Mutating a minibinder against a Bryobacterales Fe-S oxidoreductase

Our target was an Fe-S oxidoreductase from Bryobacterales, or possibly one domain of it: MSCELIQIVDAALAESARKAGGWLACRPGCSECCMGPFPISPLDAQRLREGLADLESQDPERAARVLDRARTSTEADDEPCPALDPDTRTCDLYAARPLTCRTFGPPVRCRSGALAICELCFDGATQEEIEACIVDLDVEKLDPTAATETTVALALRT

The starting minibinder was: PRRRRVLLVPPSPEAIAELLRLAERLGIEISFRDGSIVEVTLRNSPFDLHHLQLYLGSRGIEVRRA

This is the structural model for those sequences.
């Protein structure tokens, strides 16, 4: 997915987040979606590697800690993502987030019509309130490699 | 350890096969519950429900909280 396509996706999600307001639980320091391994695409993996290289040029000690966490990961289901800083509970590679991580918060509707929504968000909202914030994303169009999967730890340590 | 109970819609052999392939790749234990609606328990699952919904939804499979 090109830098331009990522910007379009982020803009759509930001607009929905603005409409949703207090229905979103997402904020700096929320790390619930950062637990355990989850599938990411080869394009997500490439983006993460570029992000780690950028971090290395700017803050080599932080980049070394991210890499060390990726190399020592057992990918246990209660293990934090290697990019999650254990002290601040913020993502060290936030700008390079996989597509899935960018979609967290607003309700996302796939091309198939299936809805994905964070369990922590829209608590007590009506169906109409949820529907007002839906973002339609065609994941396969955005990322043609989405059928091939890896994980954040594997991506960063290779 | 995280457990997720989910309903696959539709609860077709194809949907179950896709979930099993994903679980095998990630080392997730799965158990099924019998009934008129297929419930799946993902033991030691890393998945947030959002992650599972997006992944399977892009493949045409709706996942609901059981």
């Amino acid at each position: 997915m090109s830098c331009e396509l990522i910007q379009i996706v982020d803009a759509a999600l930001a607009e929905s987040a603005r409409k949703a307001g207090g229905w979103l639980a997402c904020r700096p320091g929320c790390s619930e979606c950062c637990m355990g391994p989850f599938p990411i695409s080869p394009l997500d993996a490439q983006r993460l590697r570029e992000g780690l290289a950028d971090l290395e040029s700017q803050d080599p000690e932080r980049a070394a800690r991210v890499l060390d966490r990726a190399r020592t990961s057992t990918e246990a289901d209660d293990e934090p993502c290697p990019a999650l800083d254990p002290d601040t509970r913020t993502c060290d590679l936030y700008a390079a987030r996989p597509l899935t991580c960018r979609t967290f918060g607003p309700p996302v509707r796939c091309r198939s019509g299936a809805l994905a929504i964070c369990e922590l968000c829209f608590d007590g909202a009506t169906q109409e309130e949820i529907e007002a914030c839906i973002v339609d994303l065609d994941v396969e169009k955005l990322d043609p490699t989405a059928a091939t999967e890896t994980t954040v730890a594997l991506a960063l340590r290779t | 350890p995280r457990r997720r109970r989910v309903l696959l819609v539709p609860p077709s052999p194809e949907a179950i096969a896709e979930l099993l392939r994903l679980a095998e790749r990630l080392g997730i234990e799965i158990s099924f519950r019998d009934g008129s609606i297929v419930e799946v328990t993902l033991r030691n699952s890393p998945f947030d429900l959002h992650h599972l919904q997006l992944y399977l939804g892009s493949r045409g499979i709706e996942v609901r909280r059981a």

Every structure and every effect of a mutation described here was predicted by computation, not measured.

We began with R4N, H50E and L54F, and the predicted interface was far less stable. The binder's R4 had formed a salt bridge with target E119, H50 had hydrogen-bonded to target T103 beside F104 and A116, and L54 had rested on target T100. The mutant had no reliable placement. Putting a charge against that largely nonpolar patch may have been costly, but the mutations could not be separated.

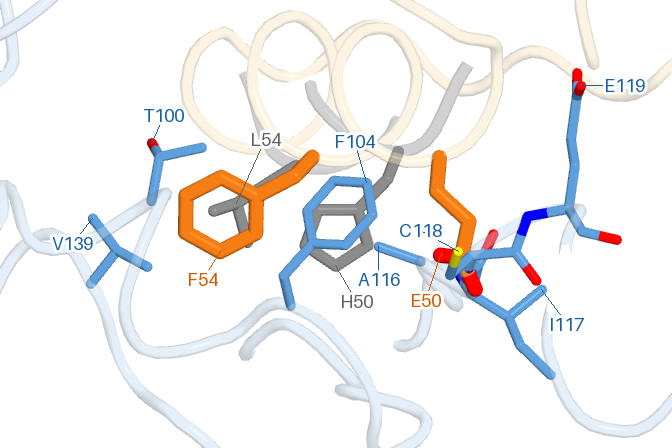
L54F and H50E overlaid on the earlier pose near target T100, F104 and A116, with old side chains gray, new ones orange and target residues blue. Each close-up shows one of several predicted models, with close polar atoms joined by dashes; a bond that most other predictions lack is treated as absent in the text.

R25L, H50F and H51L together were likely beneficial for predicted binding. In the binder's first helix, L25 traded a hydrogen bond to the backbone of target E149 for packing against P39. In the second helix, F50 gave up the hydrogen bond to target T103 but still covered T103, F104 and A116, and added I117. L51 kept target F38 and T100 while releasing C33 and F104. This surface seemed to prefer hydrophobic side chains, even though binder R59 lost its salt bridge to target E149. All three were carried forward as the running best.

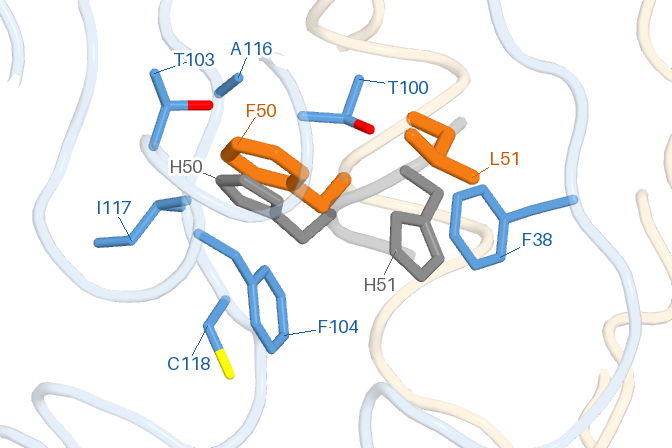
H50F and H51L among target F38, T100, T103, F104 and I117.

G57L made for a far worse binder in the prediction, with no dependable pose. The backbone of this second-helix glycine had hydrogen-bonded to target S112. Such a close approach probably left little room for leucine.

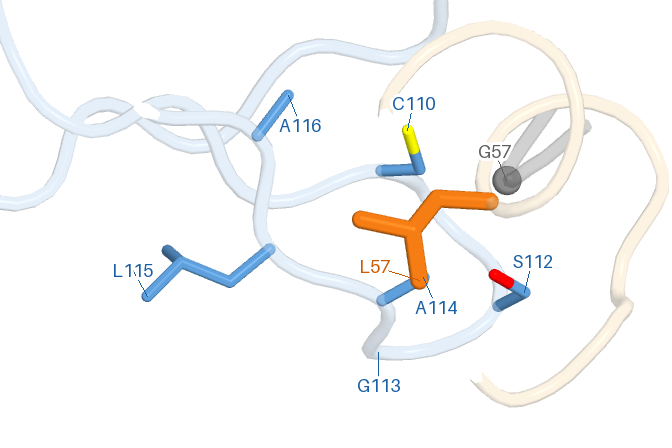
G57L overlaid on the earlier pose near target C110, S112 and A114.

For the R59W mutant, predicted binding strength seemed far lower than for the running best. R59, late in the second helix, had only grazed target A146 and A147, yet the tryptophan version could not be placed with confidence.

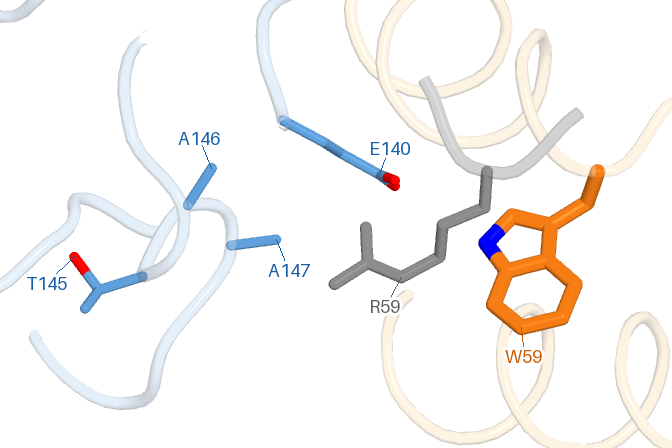
R59W near target T145, A146 and A147.

With R59T, the modelled interface was also far less stable, and the pose again uncertain. Since a small side chain fared like a large one, bulk alone was an unlikely cause. Arginine's faint contacts did not explain either loss.

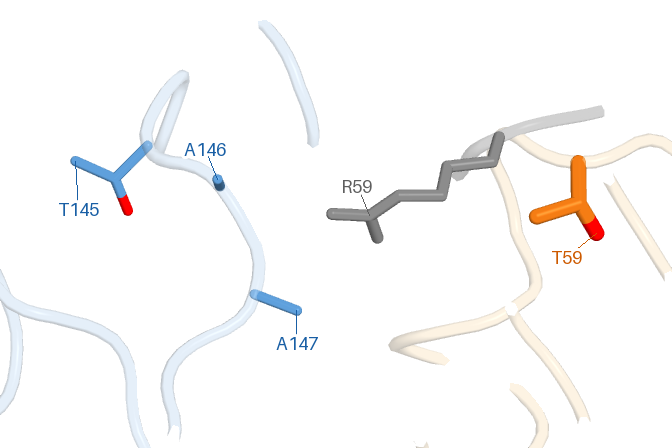
R59T overlaid on the earlier pose near target A146 and A147.

Next came L26G, S45R and L54Q, predicted to be highly detrimental to binding, with no convincing complex. L26 had packed against target F38 and P39, L54 against target A116 and V139, and the loop residue S45 had hydrogen-bonded to the backbone of target E32. Giving up both leucines may have removed too much hydrophobic surface.

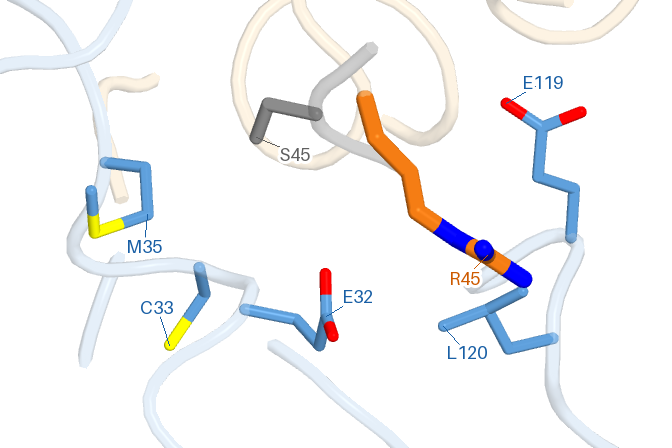
S45R overlaid on the earlier pose near target E32, C33 and M35.

S45R with F50N and G60R made for a far worse predicted binder, again without a trustworthy pose. The loop residue G60 had scarcely reached target S112, whereas F50 had covered the target patch around F104. Shrinking that ring to a polar asparagine was a plausible culprit, though it was not tested alone.

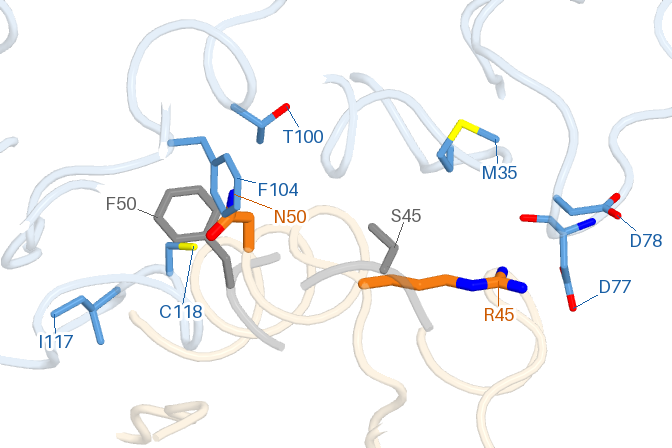
F50N and S45R overlaid on the earlier pose near target M35, F104 and I117.

For R43F, F50Y and L54Y, expected binding strength fell far below the running best, and no clear pose emerged. Phenylalanine could replace neither R43's salt bridge to target D77 nor its hydrogen bond to the P37 backbone. The tyrosines, meanwhile, brought hydroxyl groups and extra bulk to the hydrophobic positions around target A116.

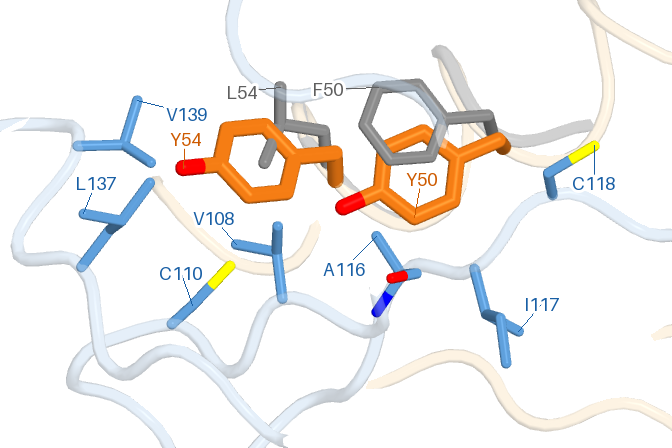
F50Y and L54Y overlaid on the earlier pose near target V108, A116 and I117.

After R2K, R4K and F47E, the computed interface was far less stable and its geometry unresolved. Both arginines had paired with target E119, and lysine at least preserved their charge. F47 had nestled among target C33, F38, T100, C101 and F104, so burying a glutamate there seemed the likelier problem.

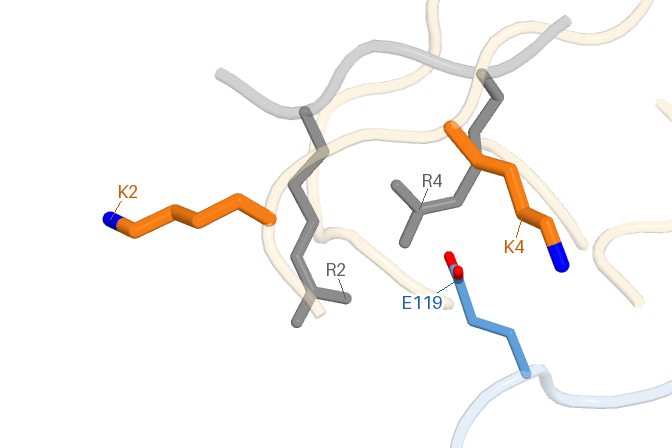
R4K and R2K overlaid on the earlier pose near target E119.

P46Y, Q53Y and R59I, all in the second helix, were likely very detrimental to predicted binding, and the placement was unreliable. P46 had fitted against target E32, F104 and L120, while Q53 had lain on target A116 and hydrogen-bonded to the I117 backbone. Tyrosines may have crowded those sites, but replacing R59 had already been costly by itself.

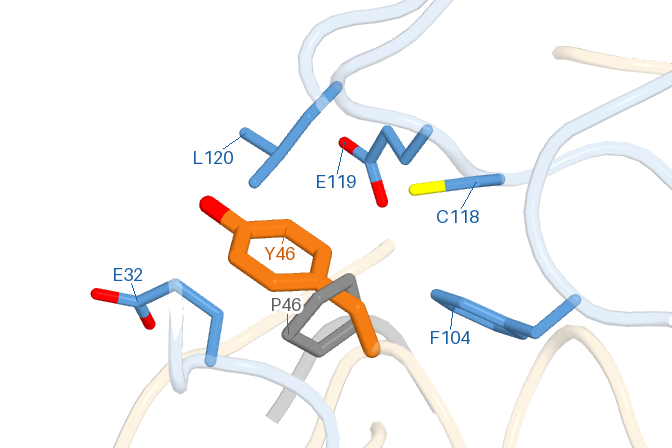
P46Y near target E32, F104 and L120.

S45R on its own made for a better predicted binder. Serine had reached the backbone of target E32, whereas arginine hydrogen-bonded along the backbone of target C33, M35, G36 and P37. Its long side chain, rich in hydrogen-bond donors, suited a loop offering carbonyl oxygens. This apparently outweighed the lost packing of binder L26 on target F38 and binder P46 on target E32. S45R joined the running best, and its earlier companions now looked responsible for those mutants' losses.

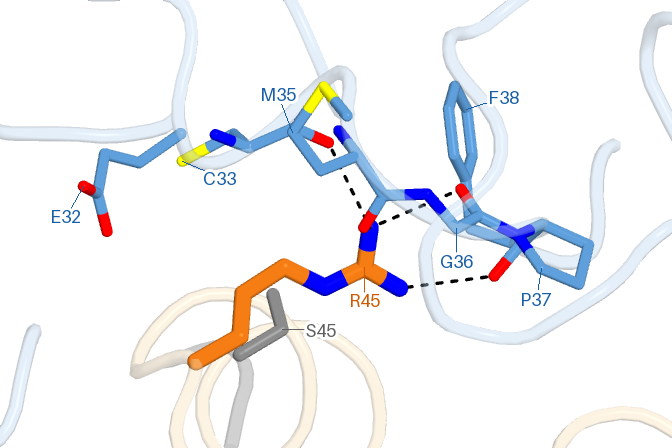
S45R beside target C33, M35, G36 and P37.

With G27R, predicted binding strength was far higher than for the running best. This glycine, in the loop after the first helix, had made no lasting contact. Arginine formed a salt bridge with target D77 and a hydrogen bond to the E75 backbone, and binder R45 now also leaned on target G36. A positive charge evidently suited this acidic loop, and G27R was carried forward.

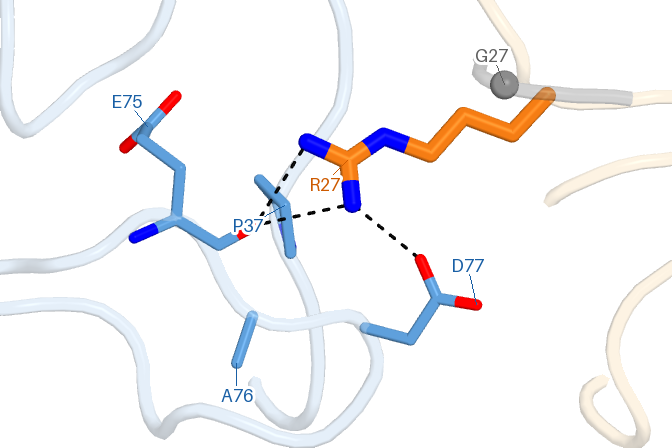
G27R near target E75, A76 and D77.

E24R left the modelled interface far less stable. Neither side chain at this first-helix position made steady contact with the target. Elsewhere, binder R3 and R5 lost their salt bridges to target E119 as R4 gained one, and binder R21 released the backbone of target A147. The effect was presumably indirect, and added positive charge was clearly not sufficient.

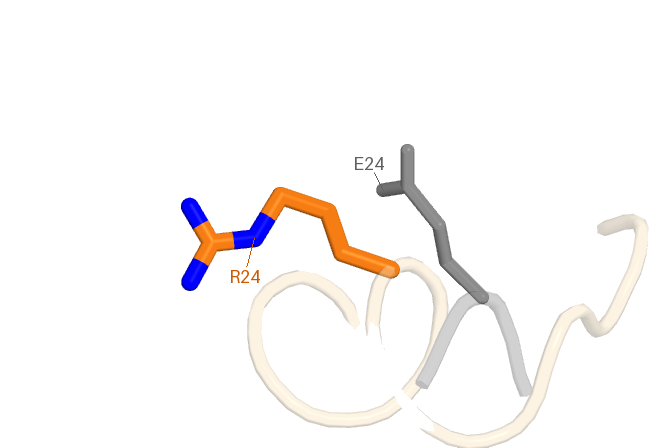
E24R, with no target residue close enough to be drawn.

F47L, G57A and S58P were together predicted to be strongly detrimental. L47 retained target F38 and F104 but lost C33 and T100. A57 kept the backbone hydrogen bond to target S112 and touched C110, while P58 met target C110 where serine had met V139. Proline may also have strained the helix, so the cause remained open.

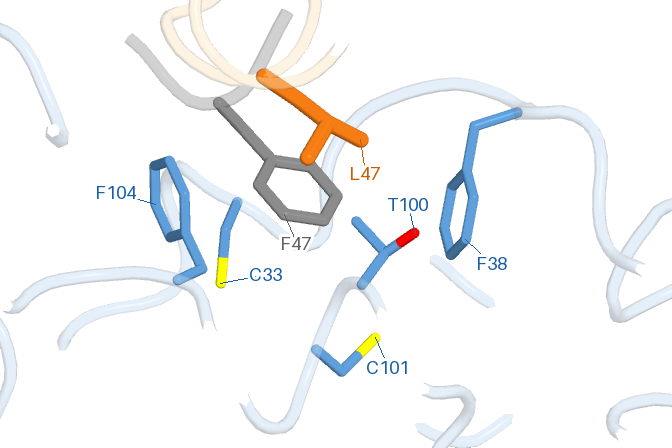
F47L among target C33, F38, T100 and F104.

L54K made for a far worse binder by prediction, with no credible pose. Leucine had been sitting against target V108 and A116, and lysine probably brought an unpaired charge into that nonpolar site.

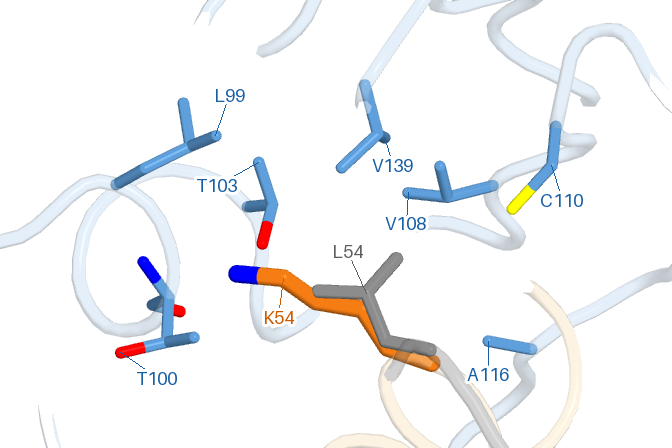
L54K overlaid on the earlier pose near target V108, A116 and V139.

For R21K, R45M and F47L, computed binding strength was far below the running best. K21 dropped the hydrogen bond to the backbone of target A147, and L47 lost target T100. M45 merely rested on target M35, its side chain unable to donate the hydrogen bonds that arginine had made along that loop.

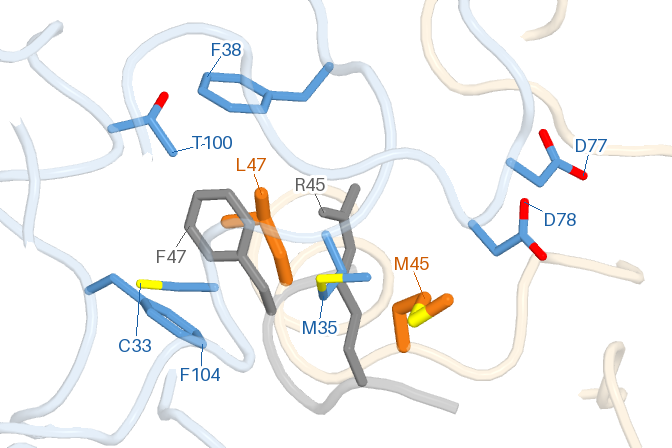
R45M and F47L near target C33, M35, F38 and F104.

After R2Y, R5M and F47L, the predicted interface was plausibly less stable. Near the binder's N-terminus, Y2 reduced a salt bridge with target D77 to a hydrogen bond, and M5 only brushed target E119, arginine's former partner. L47 again missed target T100, suggesting that it filled the pocket less fully than phenylalanine.

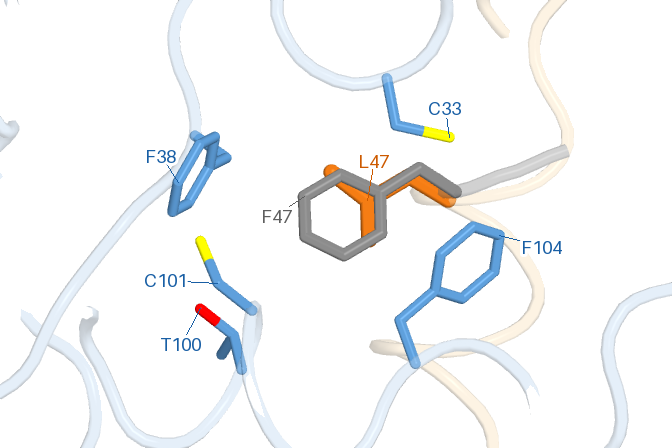
F47L near target C33, F38, T100 and F104.

L22R, R27Y and G57K were likely very detrimental to predicted binding, and gave no firm pose. L22 had hardly met target A147, but tyrosine removed R27's charge pairing with target D77, and lysine put a long side chain where glycine had approached target S112. Either could have accounted for the loss.

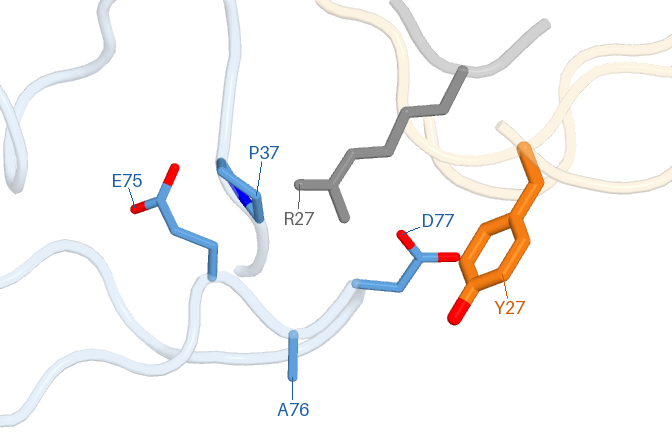
R27Y overlaid on the earlier pose near target E75, A76 and D77.

The best design overall therefore carried R25L, G27R, S45R, H50F and H51L. Its interface was confidently modelled, and it was predicted to bind far better than the start: PRRRRVLLVPPSPEAIAELLRLAELLRIEISFRDGSIVEVTLRNRPFDLFLLQLYLGSRGIEVRRA

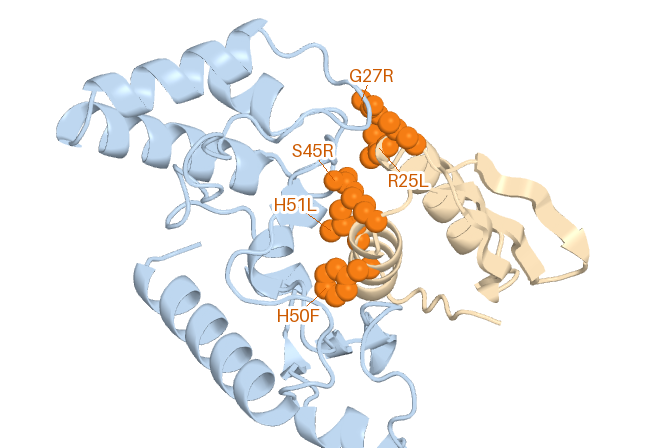
The final complex, with the target pale blue, the binder pale orange and the mutated side chains as orange spheres.

So what did this target want? The predictions favored a hydrophobic face on the binder's second helix: F47 and L51 against target F38 and T100, F50 over target F104 and I117, and L54 against target V108 and A116. Binder L25 and L26 extended that packing to target P39. Around this core, they favored arginines with definite partners: R27 and R43 at target D77, R45 along the target backbone from C33 to P37, and the N-terminal arginines at target D77 and E119.

The predictions argued against a charge at binder position 54, a bulky side chain at 57, arginine at 24, and replacing R59, whose importance remained unexplained. Polar residues at 47 and 50, and leucine at 47, also looked unfavorable, although those appeared only alongside other mutations.